Engineer: The target is the bacterial metal-binding protein ZinT: MVTGCTSKTQTNTSNTATTTSQTEQPQLTTFEDTQVSDRALSDWEGSWKSIYPYLKSGALDSVFKEKAKKSSDKNFEEYKKYYSVGYKTTTEKIDIYKDKISFYTDNHWQNGSYQYVGYKILTYESGSKGVRYLFSKIAGDELAPTSVQFSDHLIQSEKSAHFHLFFGNESHDELLKEMDNWPTYFPSSASESSIVHDLLHH

The starting nanobody, numbered sequentially along its chain, is: EVQLVESGGGLVQAGGSLRLSCAASGFTFSYSAMGWYRQAPGKQRVVVASISSRGSTDYPDSVKGRFTISRDNAKNTVYLQMNSLKPEDTAVYYCAKFGLFPSPDFHWGQGTQVTVSS

Folding the sequences together gives this model.
């Protein structure tokens, strides 16, 4: 329950408003299962950075202060702690091109080739729904994760603007149980202000 | 319904130790991050320990090295071992269940009083 995106769900029709979609991507939390379709790794192509360093530096504090102002029962520290647990990662960068995913973890790159193995529809504790798109390592570095799952609130093929990534050496079934840690990635080119703006409007 | 029941609070002299327990029910305990918060009179509730579903822990500097959070998924219980207690640790201590992705809906226990005398 820890997307940086707490704003209302929007449909994929926003793809006709290209200028605004570059900084805000609509999120779907209510859909019919039959609307979900397979996606290719090319939907996540690009260079990506974790936003965890921004949280640690205090750059995201204005986001948490705004959430606390609108809340009747949670303060700034509680919001910041919630997202601290969620965003926490040592994988600071991810590069994705064709079938390759490269992970920059603990000052080292780990490279793998990945194959799409399907999606899973999840119903969260809140009652909202989401989709994870599952990829398995078929070749590459021993230390590259064997299981990778993307969640960006898109349910059909479309370029991702930012996403949560679940990854590790667990089976996909075990990894699907992960609900409290969801490292979050934005384009490496994203400015601090654009990240803050996006998080404020989720 | 989520229920969190703290126990183990009390009066202790400075330098002493206490162990708090939190019995949890009404949710899938093993999926949730858990935490301990405290609230001194007139102050905001603040985190003193957290533990992820996979056992990763975190502490603010004010208690690091003195407090240890742990969990027992078989007993649906989270613990806080508090050592080298100081008068400034006096507060009501709350067990917390963190909200699961994607909702930041925390759940709190009733709290247990810890009083550290000089």
């Amino acid at each position: 329950m820890v997307t940086g995106c707490t704003s209302k769900t929007q449909t994929n029709t926003s793809n006709t408003a290209t200028t605004t979609s570059q900084t805000e991507q609509p999120q779907l939390t209510t859909f019919e299962d039959t609307q979900v379709s397979d996606r290719a790794l090319s939907d996540w192509e690009g260079s990506w950075k974790s936003i965890y360093p921004y949280l640690k530096s205090g750059a995201l504090d204005s986001v948490f202060k705004e959430k606390a102002k609108k809340s009747s029962d949670k303060n700034f520290e509680e919001y910041k702690k919630y997202y601290s647990v969620g965003y926490k990662t040592t994988t600071e960068k991810i590069d994705i091109y064709k079938d390759k995913i490269s992970f920059y973890t603990d000052n080292h790159w780990q490279n793998g080739s990945y194959q799409y193995v399907g999606y899973k529809i999840l119903t969260y504790e809140s009652g909202s729904k989401g989709v994870r798109y599952l990829f398995s390592k078929i070749a590459g570095d021993e230390l590259a994760p064997t299981s990778v799952q993307f969640s960006d609130h898109l349910i059909q093929s479309e370029k991702s603007a930012h996403f949560h990534l679940f990854f590790g050496n667990e089976s996909h079934d075990e990894l699907l149980k992960e609900m409290d840690n969801w490292p979050t990635y934005f384009p490496s080119s994203a400015s601090e202000s654009s990240i803050v703006h996006d998080l404020l409007h989720h | 319904e989520v229920q969190l029941v703290e126990s183990g609070g009390g009066l202790v002299q400075a330098g002493g130790s206490l162990r708090l327990s939190c019995a949890a029910s009404g949710f899938t305990f093993s999926y949730s991050a858990m935490g301990w918060y405290r609230q001194a009179p007139g102050k905001q509730r603040v985190v003193v320990a957290s533990i992820s579903s996979r056992g990763s822990t975190d502490y603010p500097d004010s208690v690091k090295g003195r407090f240890t959070i742990s969990r027992d998924n078989a007993k649906n219980t989270v613990y806080l071992q508090m050592n080298s207690l100081k008068p400034e640790d006096t507060a009501v201590y709350y067990c917390a269940k963190f909200g699961l992705f994607p909702s930041p809906d925390f759940h709190w226990g009733q709290g247990t009083q810890v009083t550290v005398s000089s």

Analyst: All structures and binding changes here are computed, not measured, with outcomes reflecting how a structure prediction model scores each interface.

Engineer: What happens with Phe101 to Asp and Ser103 to Gly in the binder's CDR3?

Analyst: That mutant is far inferior by the score to the start, our reference. Phe101 ordinarily rests against the target's Tyr124, His164, Met179 and Trp182, while the Ser103 backbone hydrogen-bonds to target Tyr82. The mutant has no reliable pose, perhaps through lost aromatic packing or a looser loop.

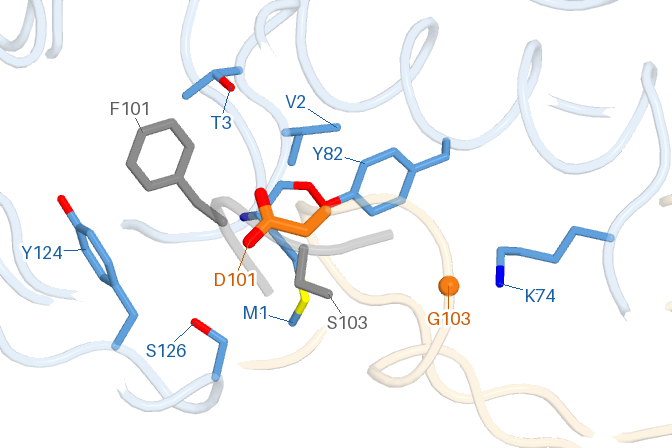
Phe101 to Asp and Ser103 to Gly on the reference pose near target Tyr82 and Tyr124, with old side chains gray, new ones orange and target residues blue. Only one of the repeated predictions is pictured each time, with dashes for its possible hydrogen bonds; some don't hold up in repeat predictions, and the text doesn't count them.

Engineer: And Gly99 to Asp, in the same loop?

Analyst: It is predicted to be severely damaging. Gly99 only grazes target Tyr82, yet with Asp the binder cannot be placed confidently. There may be no room for a charged side chain.

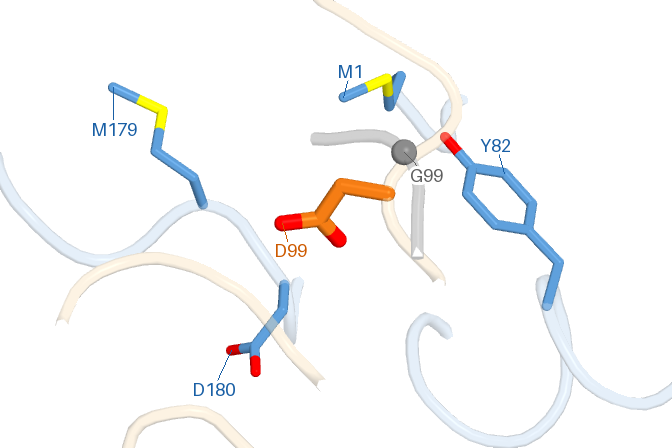
Gly99 to Asp on the reference pose, near target Tyr82, Met179 and Asp180.

Engineer: What about Asp58 to Gln in CDR2, with Phe101 to Trp?

Analyst: By the score, this is far inferior. It removes Asp58's salt bridge to target Lys81 and enlarges the ring at 101, and no dependable pose emerges. Either substitution could be responsible.

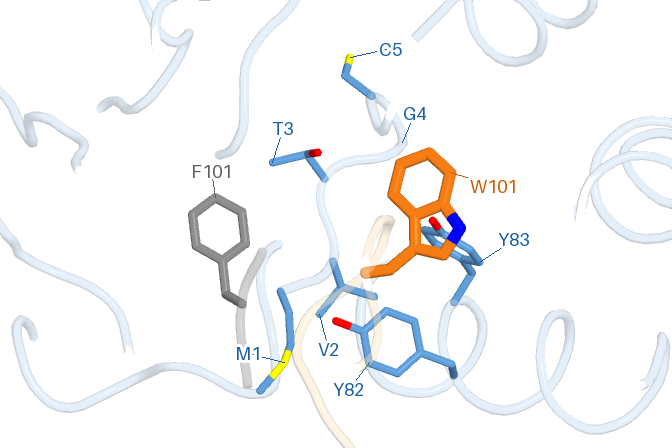
Phe101 to Trp on the reference pose, near target Tyr82 and Tyr83.

Engineer: How do Tyr31 to Gly in CDR1 and Phe98 to Leu in CDR3 fare?

Analyst: They are predicted to be tolerated, leaving the reference unchanged. Position 31 trades packing against target Lys177 for glancing contact with Met179 and Asp180. Leu98 still meets target Lys81 but loses Val85. Neither ring appears essential.

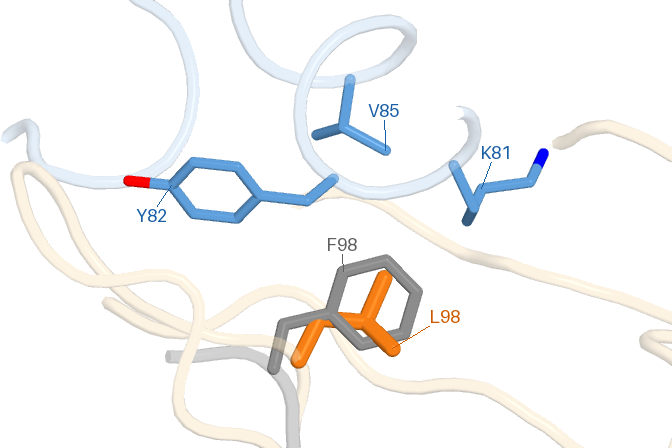
Phe98 to Leu beside target Lys81, Tyr82 and Val85.

Engineer: And Tyr31 to Asp alone?

Analyst: The prediction is that it is severely damaging. The ring lying against target Lys177 is gone, and the pose becomes uncertain. Since Gly is accepted here, I suspect the new charge, possibly repelled by target Asp180.

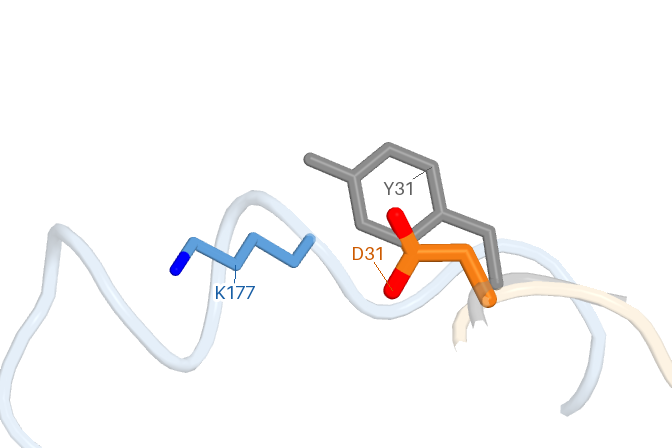
Tyr31 to Asp on the reference pose, beside target Lys177.

Engineer: What of Tyr31 to Gly with Ser56 to Asp in CDR2?

Analyst: This mutant is superior by the score and becomes the reference. Gly31 gives up target Lys177 and just brushes Asp180, while Asp56 loses serine's faint touch on target Lys88 and finds no lasting partner. These contacts don't explain the gain.

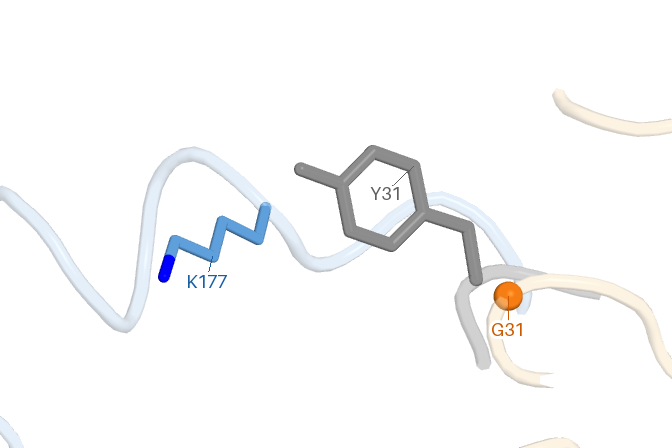
Tyr31 to Gly beside target Lys177.

Engineer: From there, Arg54 to Glu and Asp58 to Pro, both in CDR2?

Analyst: Together they are predicted to be highly damaging. They remove the salt bridges from Arg54 to target Glu170 and Glu178 and from Asp58 to target Lys81, leaving no trustworthy pose. Charge repulsion and backbone strain from proline are both plausible causes.

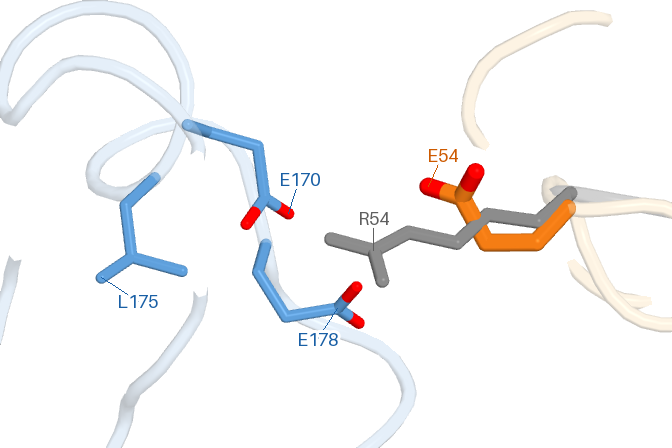
Arg54 to Glu on the reference pose, near target Glu170, Leu175 and Glu178.

Engineer: What about Ser52 to Arg in CDR2, with Phe101 to Glu?

Analyst: The pair is far inferior by the score. In the reference, Ser52 skims target Asp180 and Phe101 sits against target Tyr124, His164 and Trp182. The mutant's placement is unresolved, so crowding by Arg cannot be separated from loss of the ring.

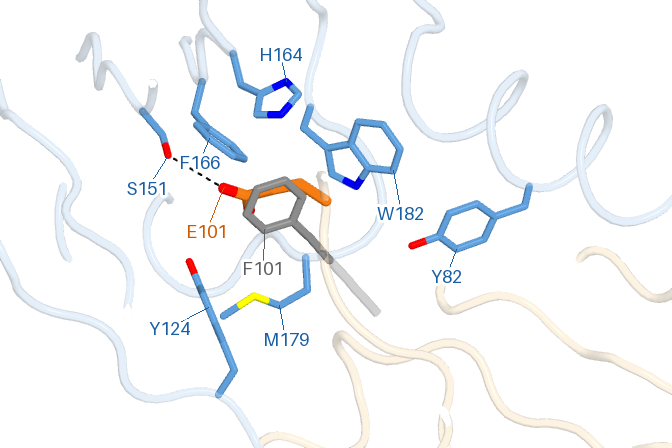
Phe101 to Glu among target Tyr124, His164 and Trp182.

Engineer: And Phe101 to Glu with Pro102 to Tyr?

Analyst: This is predicted to be strongly advantageous, and both substitutions enter the reference. Glu101 hydrogen-bonds to target Tyr124 and Ser151, lies against His164, Phe166 and Trp182, and keeps the backbone bond to Met179. Where Pro102 meets only target Tyr124, Tyr102 also reaches Gly130, His153 and His164, with hydrogen bonds to Ser128, Ser151 and His153. The pair seems to satisfy polar groups within an aromatic pocket, though neither earns the credit alone.

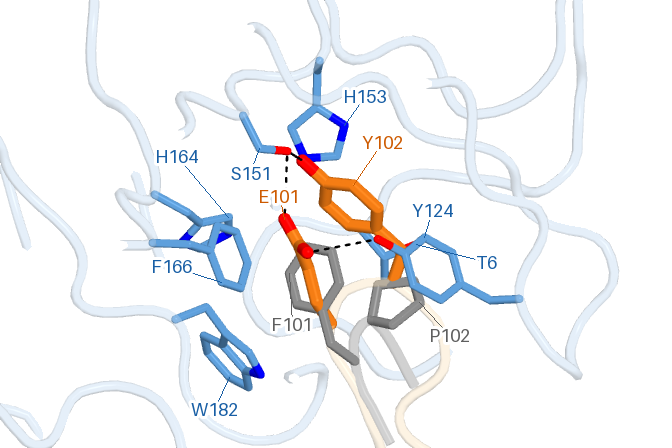
Phe101 to Glu and Pro102 to Tyr among target Tyr124, Ser151, His153 and His164.

Engineer: What follows from Ala33 to Ser in CDR1, with Tyr102 to Pro?

Analyst: That mutant is far inferior by the score. It removes Tyr102's network and alters Ala33, which nestles against target Asp180 and bonds to it through the backbone. No convincing pose remains. Glu101 may need Tyr102 beside it, although Ser33 could also contribute.

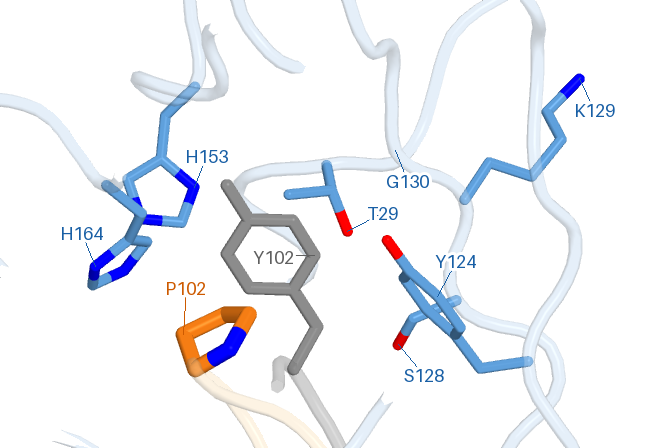
Tyr102 to Pro near target Tyr124, Gly130 and His153.

Engineer: How does Leu100 to Asp in CDR3 do?

Analyst: It is superior by the score and is carried into the reference. Asp100 retains leucine's contacts with target Tyr82, Tyr124 and Met179 and adds a hydrogen bond to the backbone of target Glu125. That bond may outweigh the nearness of two negative charges. Other contacts shift too, with Tyr102 losing its bonds to target Ser128 and Ser151.

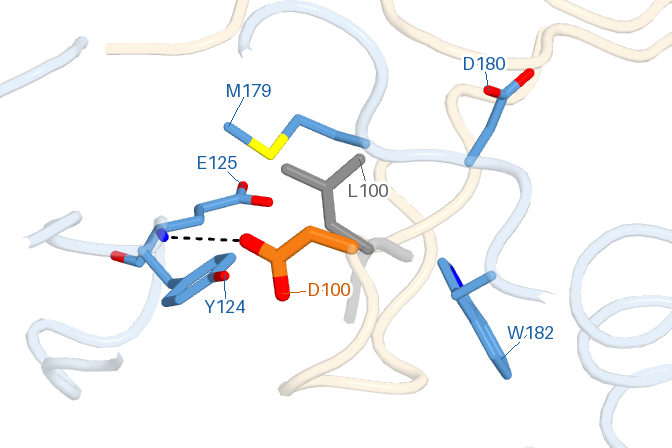
Leu100 to Asp beside target Tyr124, Glu125 and Met179.

Engineer: And Tyr102 to His?

Analyst: His is predicted to be tolerated, and the reference keeps Tyr. The smaller ring holds on to target Tyr124 and His153 and hydrogen-bonds to Ser128, while losing Thr29 and Gly130. Either polar ring apparently serves.

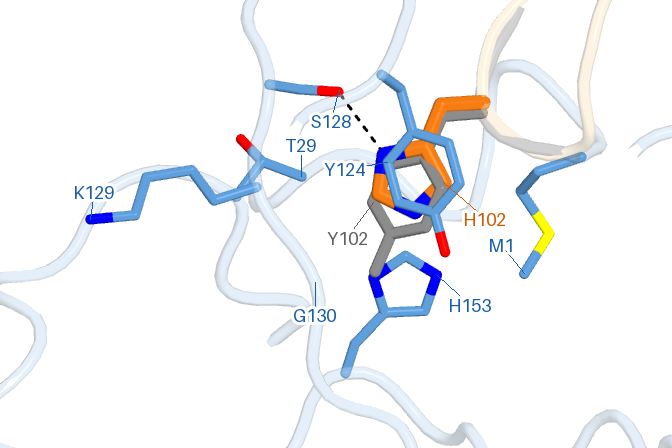
Tyr102 to His near target Tyr124, Ser128 and His153.

Engineer: What about Glu101 to Phe with Pro104 to Asp?

Analyst: The score marks this mutant as inferior. Phe101 fits against the pocket's rings but cannot make glutamate's hydrogen bonds to target Tyr124 and Ser151. Asp104 keeps proline's contacts with target Lys74, Tyr79 and Tyr82 and adds a salt bridge to Lys74. The missing bonds may matter, as may the loss of proline's rigidity.

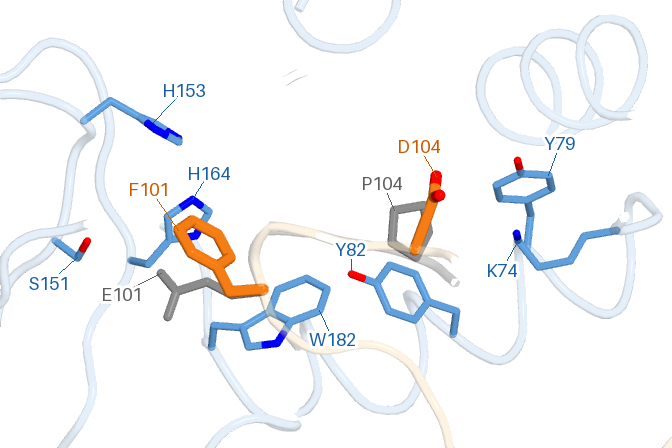
Glu101 to Phe and Pro104 to Asp with target Lys74, Tyr82, Ser151 and Trp182.

Engineer: And Phe106 to Asp, further along CDR3?

Analyst: That substitution is predicted to be damaging. Phe106 lies across target Lys74, Glu78 and Tyr82. Asp106 instead forms a salt bridge with Lys74 and a backbone bond to target Asp73, whose like charge sits close. Binder Phe98 and Pro104 also lose some packing, suggesting that the ring supports its neighbors.

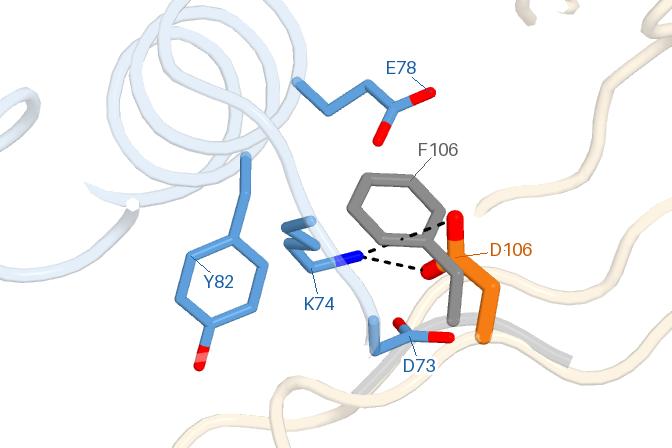
Phe106 to Asp near target Asp73, Lys74, Glu78 and Tyr82.

Engineer: What does Arg54 to Gly do?

Analyst: It leaves the binder inferior by the score. Arg54 bridges to target Glu170 and Glu178 and bonds to the backbone of Phe167, whereas Gly makes no persistent contact. This acidic patch appears to favor a long, positive side chain.

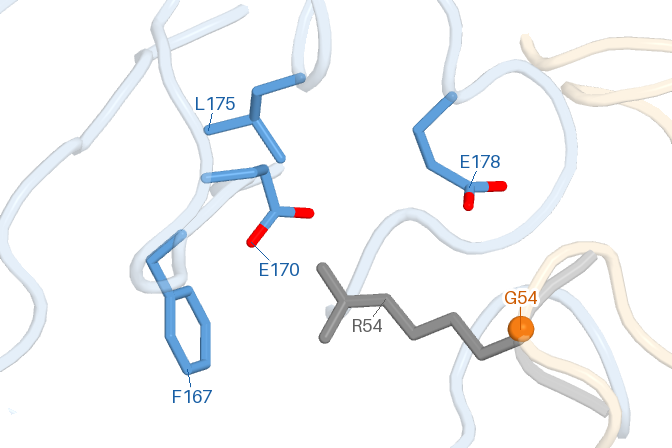
Arg54 to Gly near target Phe167, Glu170 and Glu178.

Engineer: Which design is best overall?

Analyst: The one combining Tyr31 to Gly, Ser56 to Asp, Leu100 to Asp, Phe101 to Glu and Pro102 to Tyr. It is far superior to the start by the score, with a confidently predicted interface: EVQLVESGGGLVQAGGSLRLSCAASGFTFSGSAMGWYRQAPGKQRVVVASISSRGDTDYPDSVKGRFTISRDNAKNTVYLQMNSLKPEDTAVYYCAKFGDEYSPDFHWGQGTQVTVSS

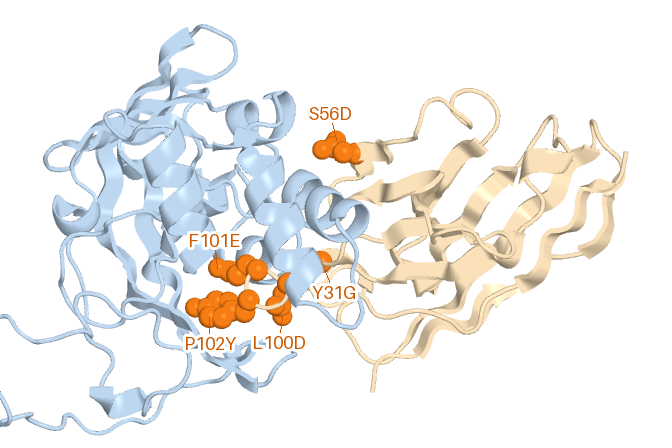
The final complex, with the target pale blue, the binder pale orange and side chains that differ from the start as orange spheres.

Engineer: So what does ZinT want from a binder?

Analyst: The predictions favor a CDR3 that combines packing with hydrogen bonding. That means Glu101 beside a polar ring, Tyr or His, at 102, facing the target pocket around Tyr124, Ser151 and His153. They also favor Asp100 reaching the backbone of target Glu125, Phe106 against target Tyr82, and Arg54 at the target's acidic patch. Binder Ala33 and Asp58 meet target Asp180 and Lys81, respectively, though neither is tested alone, and position 31 can do without a side chain.

They disfavor Asp at binder positions 31, 99 and 106, removing Arg54 and, less certainly, pairing Glu101 with Pro102. An added acid seems to suit this target where it gains hydrogen bonds while preserving the packing around it.